Researcher: The target is a DUF1398 domain-containing protein from Actinomycetota.

Target sequence: MSSAIENLQAAHERAAQLRPRAHGFPLVAEVLRQAGVNRYHHSIPSGTTLYLTDAGAVVMQADPVVSGMTDVAPWNRDALIAAIRTDQAGDTSYSQFTRSCWEAGVVNYDVDLSGRTCTYAGAGGEQYVESYPQVEVDQR

Starting minibinder: MSVEEKKKKIIELLKDDTKKIGLTVDELEKYADKLEEILGEDKASEKIDELIEMIKEDPNNKKVVLNYLSNLDQPR

Computed backbone of the complex, before any changes:
């Protein structure tokens, strides 16, 4: 019985209870940070997330985005930024956001919860880095 | 009202708006079930009441509720 898994499960429950009246990704990230998550890496085609936490590493396996052999789209920074802005506006589902990133040439993204950055990466070593704001989440 | 009846009610309130965020009605149904998996029956029942109340307060909250459901335990 991994305490890292228990911590992540509790974090997801807490985020689900605080939303939607409390906002968006910065809130979810702070809840994860308070639960001991230091960073995580999401592989878009495979749907695999690696969480690195104070209590150990955890893999969460979701449904893959692709099957079989599939070409990676050329990197398109403007399309990626458009996908991010649509997501920030609440105008997309997560599955649509992920598909848009894949079609913009993104193969993975990495979230550093200490530095509050999201790094989107392409197959040719391309990167786009965005910061997100600090938010207050009362833990008492 | 049972949690299953509440799920049906919120799906009915949202079904005509799912395409606006790239979601099918079948996917919406799966997310309503996911909410119960994450929170458990009692807390999910209370959360669904909250979501329905938000929609009654302002129909523009339909987009917020759809976004919330479609992003439950996703990694970001």
């Amino acid at each position: 019985m991994s305490s890292a898994i228990e911590n992540l499960q509790a974090a997801h429950e807490r985020a689900a209870q605080l939303r939607p009246r409390a906002h968006g990704f910065p809130l979810v990230a702070e809840v994860l940070r308070q639960a001991g998550v230091n960073r995580y890496h999401h592989s878009i085609p495979s749907g695999t997330t690696l969480y690195l936490t104070d209590a150990g590493a955890v893999v969460m396996q979701a449904d893959p985005v692709v099957s079989g052999m599939t070409d990676v789209a050329p990197w398109n920074r403007d399309a990626l930024i458009a996908a991010i802005r649509t997501d920030q506006a609440g105008d997309t589902s997560y599955s649509q956001f992920t598909r848009s990133c894949w079609e913009a040439g993104v193969v993975n993204y990495d979230v550093d919860l200490s530095g509050r950055t999201c790094t989107y990466a392409g197959a040719g070593g391309e990167q786009y880095v965005e910061s997100y704001p600090q938010v207050e989440v009362d833990q008492r | 009202m049972s949690v299953e009846e509440k799920k049906k009610k919120i799906i009915e309130l949202l079904k005509d708006d799912t395409k606006k965020i790239g979601l099918t009605v079948d996917e919406l149904e799966k997310y309503a079930d996911k909410l119960e998996e994450i929170l458990g029956e009692d807390k999910a029942s209370e959360k669904i009441d909250e979501l329905i109340e938000m929609i009654k307060e302002d129909p523009n909250n339909k987009k917020v509720v759809l976004n919330y459901l479609s992003n439950l335990d996703q990694p970001r």

Modeller: Every structure and outcome here is predicted, and none rests on a binding measurement.

Researcher: The first round changes the binder's Gln74→Glu, in the tail, where it rests against the target's Tyr94. What happens?

Modeller: Predicted binding is about the same, so the starting design remains the incumbent. Glutamate keeps the Tyr94 contact, probably because it resembles glutamine in shape.

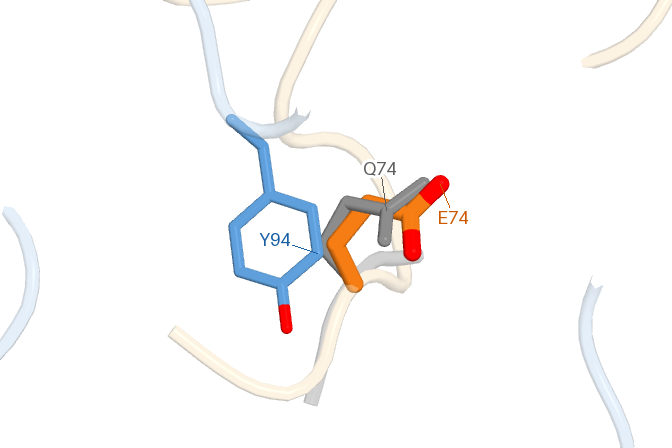
Gln74→Glu beside Tyr94, with the old side chain gray, the new one orange and target residues blue. Each close-up shows one of several predicted models, with close polar atoms joined by dashes; the description keeps to bonds found in a majority of the models.

Researcher: What about Val64→Glu, in helix 4, against the target's Pro20?

Modeller: The modelled interaction holds level, and valine stays. Glutamate still meets Pro20, suggesting that this contact tolerates a charged side chain.

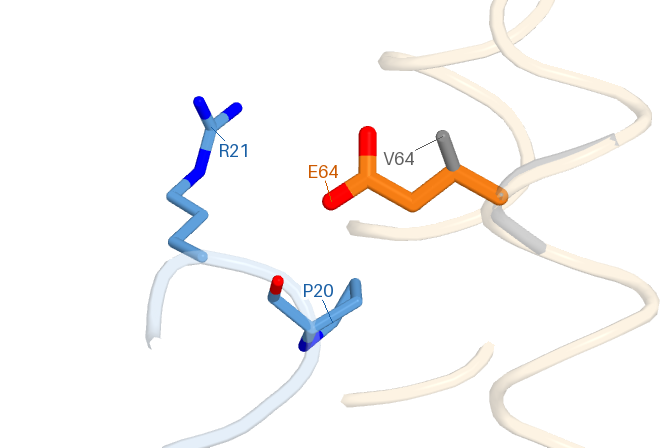
Val64→Glu near the target's Pro20 and Arg21.

Researcher: And Gln74→Arg, back beside the target's Tyr94?

Modeller: That is predicted to weaken binding greatly, and is dropped. Arginine forms a salt bridge with the target's Asp87, but the binder's Arg76 leaves Tyr94. Since Arg76 also pairs with Asp87 in the incumbent, the arginines may compete.

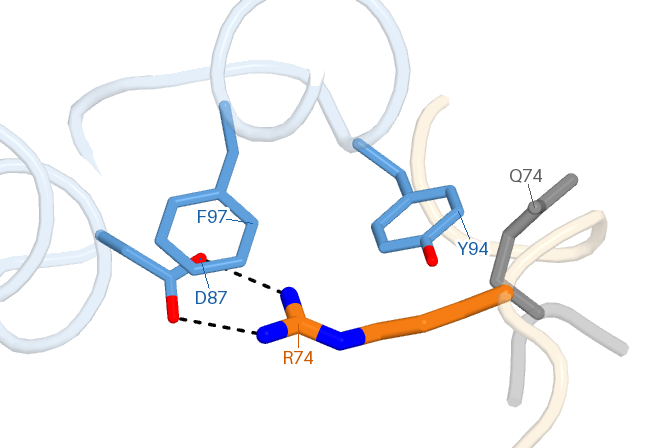
Gln74→Arg with the target's Asp87, Tyr94 and Phe97.

Researcher: Next come Ile21→Glu and Met54→Gln. Ile21, ending helix 1, lies along the target's Asp91 to Ser93, with backbone hydrogen bonds to Ser93. Met54, in helix 3, touches the target's Pro20 and Arg21.

Modeller: The modelled interface deteriorates sharply, leaving no reliable placement, and neither is kept. Charge repulsion from Asp91 or poorer cover for Pro20 could be responsible, but the effects cannot be separated.

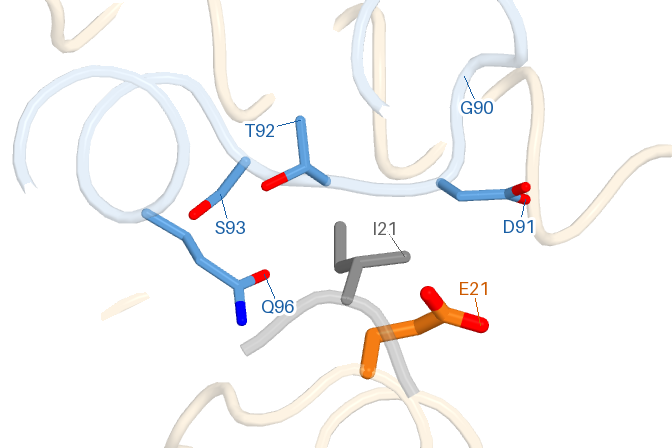
Ile21→Glu, overlaid on the earlier pose, by the target's Gly90 to Ser93 and Gln96.

Researcher: How does Lys43→Arg fare? This helix 3 lysine pairs with the target's Glu13 and leans on its Gln17.

Modeller: The variant is expected to be a much weaker binder, so lysine stays. The salt bridge survives but the Gln17 contact goes. Arginine's broader tip may fit poorly, though the contacts hardly explain so large a loss.

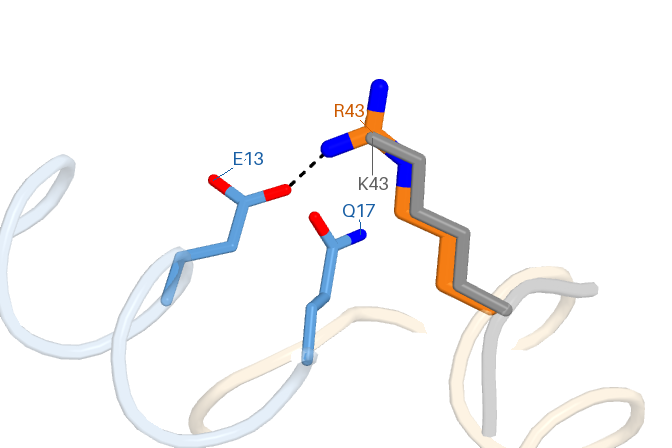
Lys43→Arg with the target's Glu13 and Gln17.

Researcher: What about Ile21→Asn alone, along the target's loop at Ser93?

Modeller: Predicted binding hardly moves, and the incumbent stands. Asparagine only skims the loop, while the binder's Ser70 and Asn71 gain hydrogen bonds to the backbone of the target's Tyr94 and Thr92. Those may compensate.

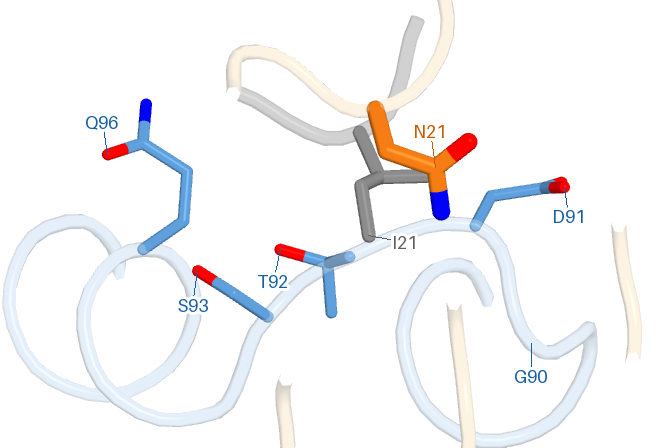
Ile21→Asn by the target's Gly90 to Ser93 and Gln96.

Researcher: Now Ile21→Leu, on that same loop, with Lys43→Thr, at the contact with the target's Glu13 and Gln17.

Modeller: The modelled interaction gets far weaker, with no dependable docking, and both are discarded. Short, neutral threonine cannot supply the salt bridge, but leucine may share the blame.

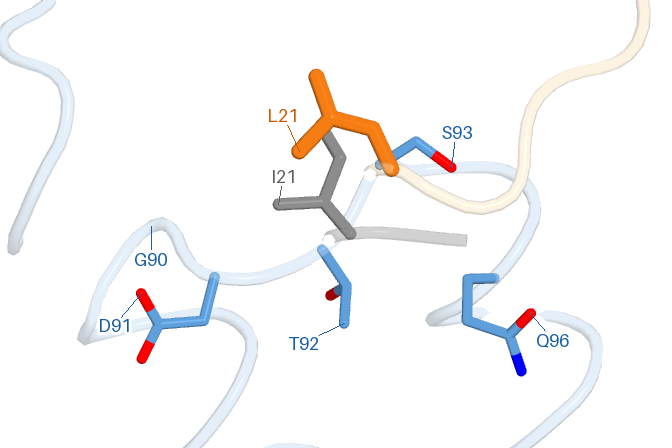
Ile21→Leu by the target's Gly90 to Ser93 and Gln96.

Researcher: And Glu37→Lys, in helix 2, where the glutamate makes no consistent target contact?

Modeller: This is expected to be a stronger binder, and becomes the incumbent. Lysine makes no consistent contact either. Elsewhere, the binder's Ser70, Asp73 and Arg76 gain contacts with the target's Tyr94, Met60 and Tyr120, respectively. Long-range attraction to acidic target residues is possible, but the cause is unclear.

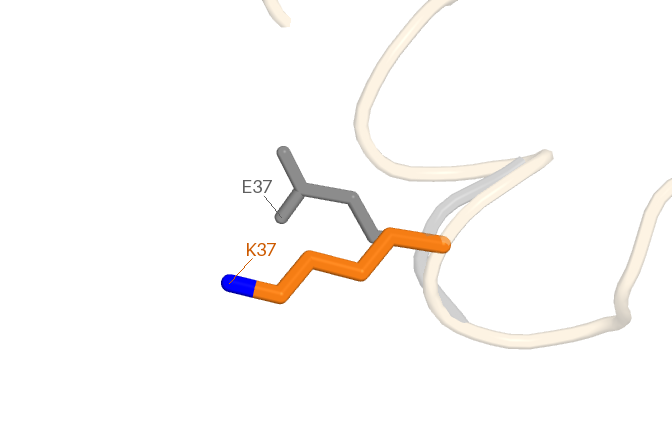
Glu37→Lys, with no target residue close enough to draw.

Researcher: What does Lys47→Asn do? This helix 3 lysine lies against the target's Gln17 and hydrogen-bonds to the backbone of its Gln17 and Arg19.

Modeller: It is predicted to weaken binding severely, and is set aside. Asparagine merely brushes the target's Ala16, Gln17 and Pro20, probably being too short to reach those backbone oxygens.

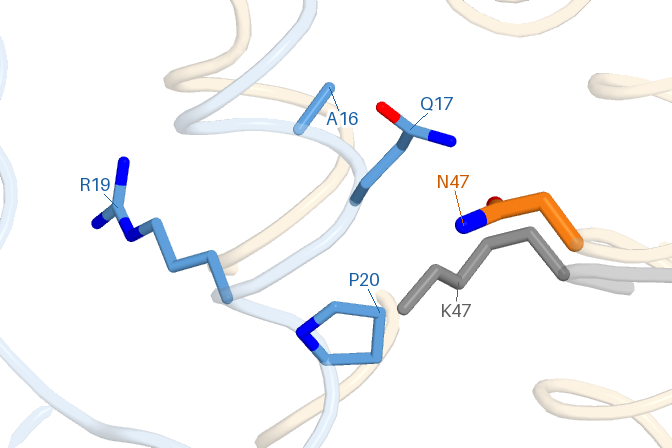
Lys47→Asn with the target's Ala16, Gln17, Arg19 and Pro20.

Researcher: And Lys47→Glu, facing the same backbone?

Modeller: The modelled interface deteriorates drastically, with no trustworthy arrangement, so lysine remains. Charged glutamate cannot donate hydrogen bonds. Both results suggest that this end of the target's helix favors a long, positive donor.

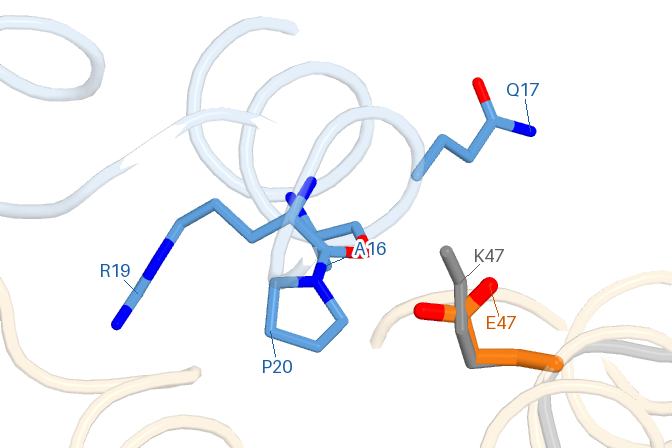
Lys47→Glu, overlaid on the earlier pose, near the target's Ala16, Gln17, Arg19 and Pro20.

Researcher: This round combines Asp73→Gly and Gln74→Glu in the tail. Asp73 touches the target's His12 and Met60, and Gln74 its Tyr94.

Modeller: The modelled interface improves, and both enter the incumbent. Gly73 just grazes His12, Glu74 retains Tyr94, and the binder's Gly22 gains a backbone hydrogen bond to the target's Ser93. Glycine's flexibility may help the tail settle. Glu74 alone was neutral, but in an earlier design, so the credit stays with the pair.

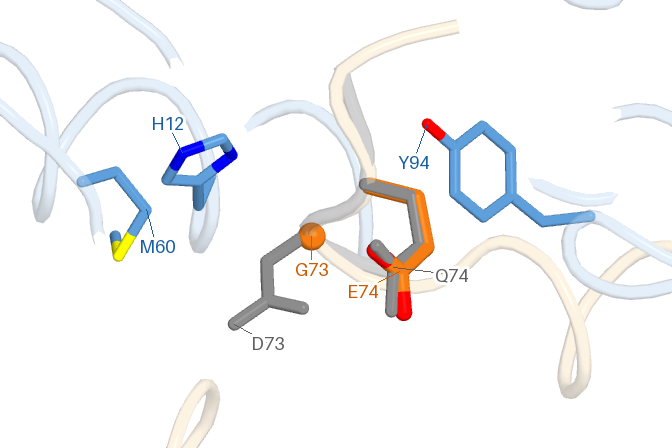
Asp73→Gly and Gln74→Glu with the target's His12, Met60 and Tyr94.

Researcher: What of Glu50→Tyr with Tyr68→Gln? Glu50, in helix 3, now only skims the target's Pro20. Tyr68, in helix 4, covers the target's Ala16, Arg19 and Pro20 and hydrogen-bonds to Ala16's backbone.

Modeller: Together they are predicted to weaken binding greatly, and neither survives. The binder shifts, Tyr50 finds no lasting partner, and Gln68 meets only the target's Gln17. Losing the ring at 68 is a plausible cause, though neither change is tried alone.

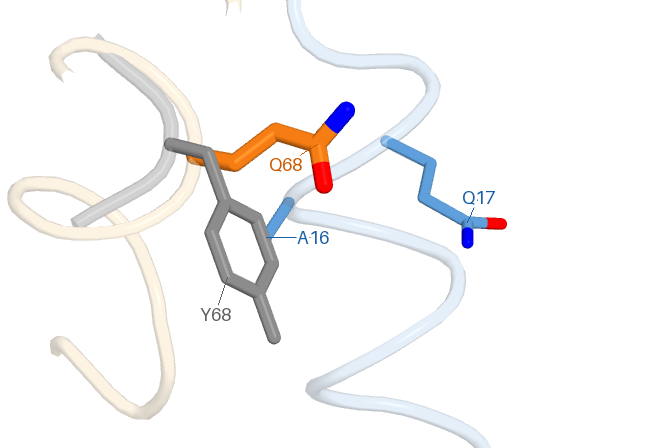
Tyr68→Gln near the target's Ala16 and Gln17, with the old binder overlaid on the new pose.

Researcher: Next is Gly73→Pro, where the glycine grazes the target's His12.

Modeller: The modelled interaction gets much weaker, and no convincing placement emerges. Glycine stays. Proline restricts the backbone more than glycine or aspartate, perhaps preventing the tail from turning toward the target.

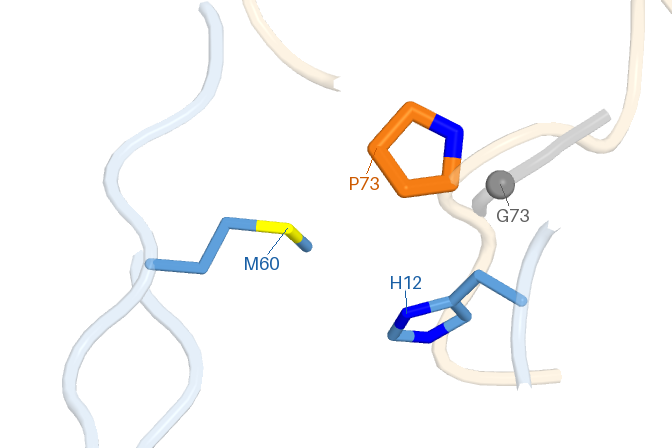
Gly73→Pro near the target's His12 and Met60.

Researcher: And Leu72→Ser, just after helix 4, lightly touching the target's Ala16?

Modeller: A weaker binder is expected, so leucine is retained. Serine has no consistent target contact, and the binder's Gly22 loses its bond to the target's Ser93. Leucine's bulk may support the binder's own packing.

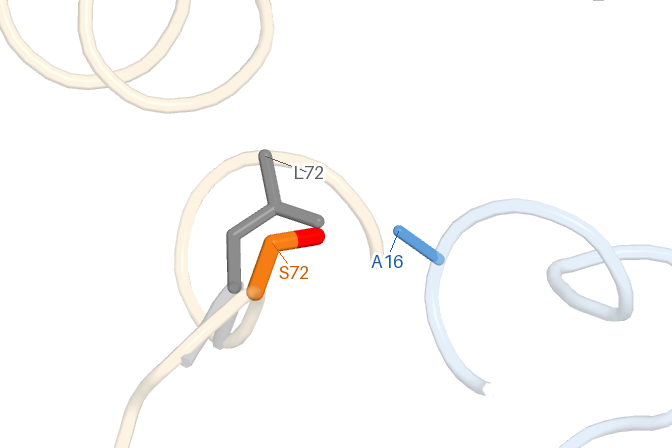
Leu72→Ser near the target's Ala16.

Researcher: How about Leu23→Lys, in the loop after helix 1, against the target's Ser93?

Modeller: Predicted binding is essentially unchanged, as is the incumbent. Lysine scarcely reaches Ser93, and the binder shifts. Its Ile21 loses contacts along that loop, while its Lys37 pairs with the target's Asp63 and its Ile38 meets the target's Gln9 and Met60. Gains may offset losses.

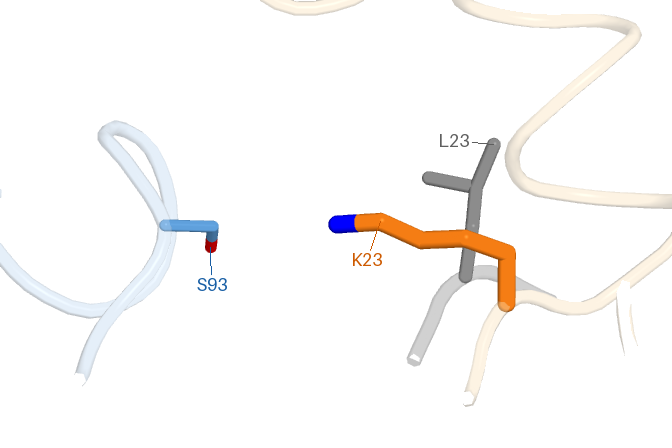
Leu23→Lys near the target's Ser93, with the old binder overlaid on the new pose.

Researcher: Now Gly22→Glu with Val64→Phe. The loop glycine's backbone bonds to the target's Ser93, and the valine touches its Pro20.

Modeller: The modelled interface deteriorates, and both are dropped. Glu22 meets the target's Gln96 and forms a salt bridge with its Arg99, but Phe64 loses Pro20. The binder's Ile21 and Lys47 also lose hydrogen bonds to the target's backbone. Either larger side chain might disturb the fit.

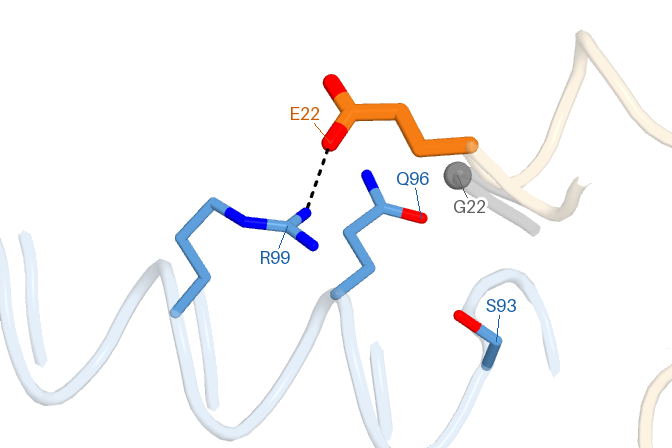
Gly22→Glu with the target's Ser93, Gln96 and Arg99.

Researcher: What about Leu39→Arg, in helix 2, nestled against the target's Glu13, Ala16 and Gln17?

Modeller: The modelled interaction gets far weaker, so leucine stays. Arginine pairs with Glu13 but gives up Ala16 and Gln17. The binder shifts much as it does with Lys23, which is tolerated, so lost nonpolar packing is the likelier cause.

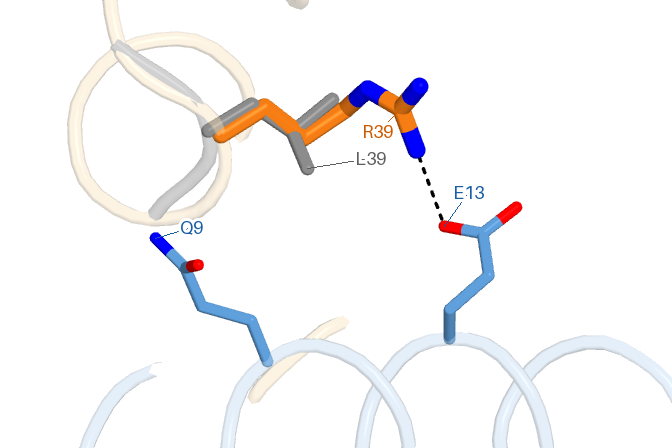
Leu39→Arg near the target's Gln9 and Glu13, with the old binder overlaid on the new pose.

Researcher: And Lys20→Ile, in helix 1, just brushing the target's Asp91?

Modeller: No real difference in binding is predicted, and the incumbent stands. Isoleucine brushes Asp91 too, suggesting that this position is too peripheral for its charge to matter much.

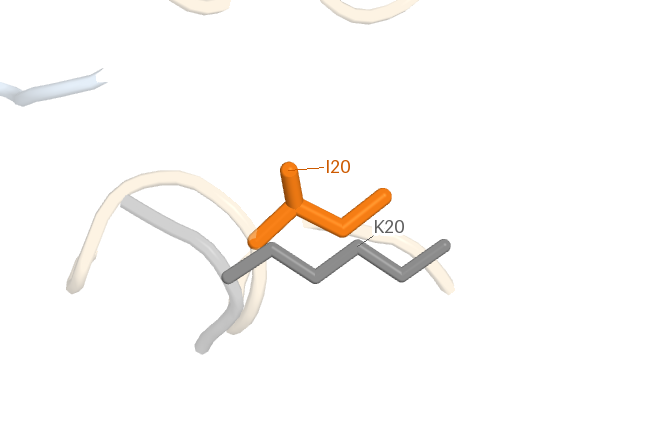
Lys20→Ile, with no target residue close enough to draw.

Researcher: What happens with Asn71→Tyr, in helix 4, against the target's Tyr94?

Modeller: It is predicted to strengthen binding, and joins the incumbent. Tyrosine lies along the target's Thr92, Ser93 and Tyr94 and hydrogen-bonds to its Asp87. A broad ring with a polar tip seems to suit this surface, outweighing a lost backbone bond between the binder's Ser70 and Tyr94.

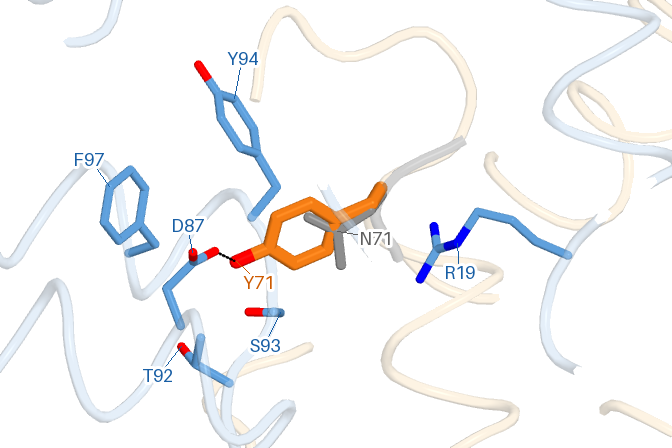
Asn71→Tyr with the target's Arg19, Asp87, Thr92 to Tyr94 and Phe97.

Researcher: Which design is best overall?

Modeller: The one carrying Glu37→Lys, Asn71→Tyr, Asp73→Gly and Gln74→Glu. It is expected to be a much stronger binder than the start, and its interface is predicted with confidence.

Final sequence: MSVEEKKKKIIELLKDDTKKIGLTVDELEKYADKLEKILGEDKASEKIDELIEMIKEDPNNKKVVLNYLSYLGEPR

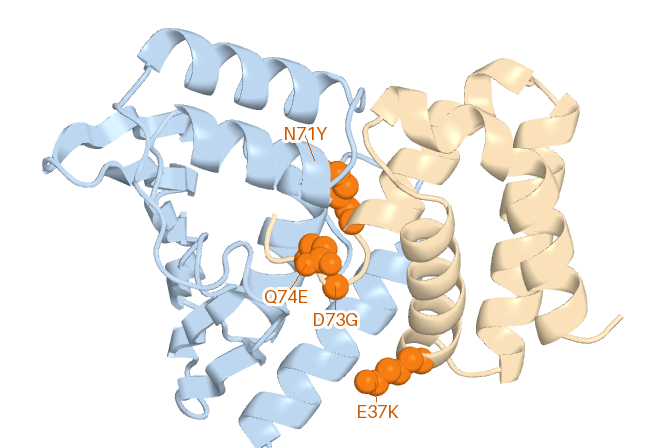
The final complex, with the target pale blue, the binder pale orange and changed side chains as orange spheres.

Researcher: What does this target want from a binder?

Modeller: Along the target's Glu13 to Pro20, the predictions favor nonpolar packing flanked by lysines. The binder's Leu39 covers Ala16 and Gln17, Lys43 pairs with Glu13, and Lys47 reaches backbone oxygens. Its Tyr68 also looks important here, though the evidence comes from a paired change.

Around the target's Asp87 to Tyr94, they favor backbone hydrogen bonds from the binder's residues 21 and 22, tyrosine at 71, and a tail that brings Arg76 to the target's Asp87, Tyr120 and Glu130. Leucine at binder position 72, glycine at 73 paired with glutamate at 74, and the more distant Lys37 are favored too.

They disfavor arginine at binder positions 39, 43 and 74, short or acidic side chains at 47, serine at 72 and proline at 73. All three arginines form salt bridges yet weaken predicted binding, so a charge pair is worth seeking only where the surrounding fit survives.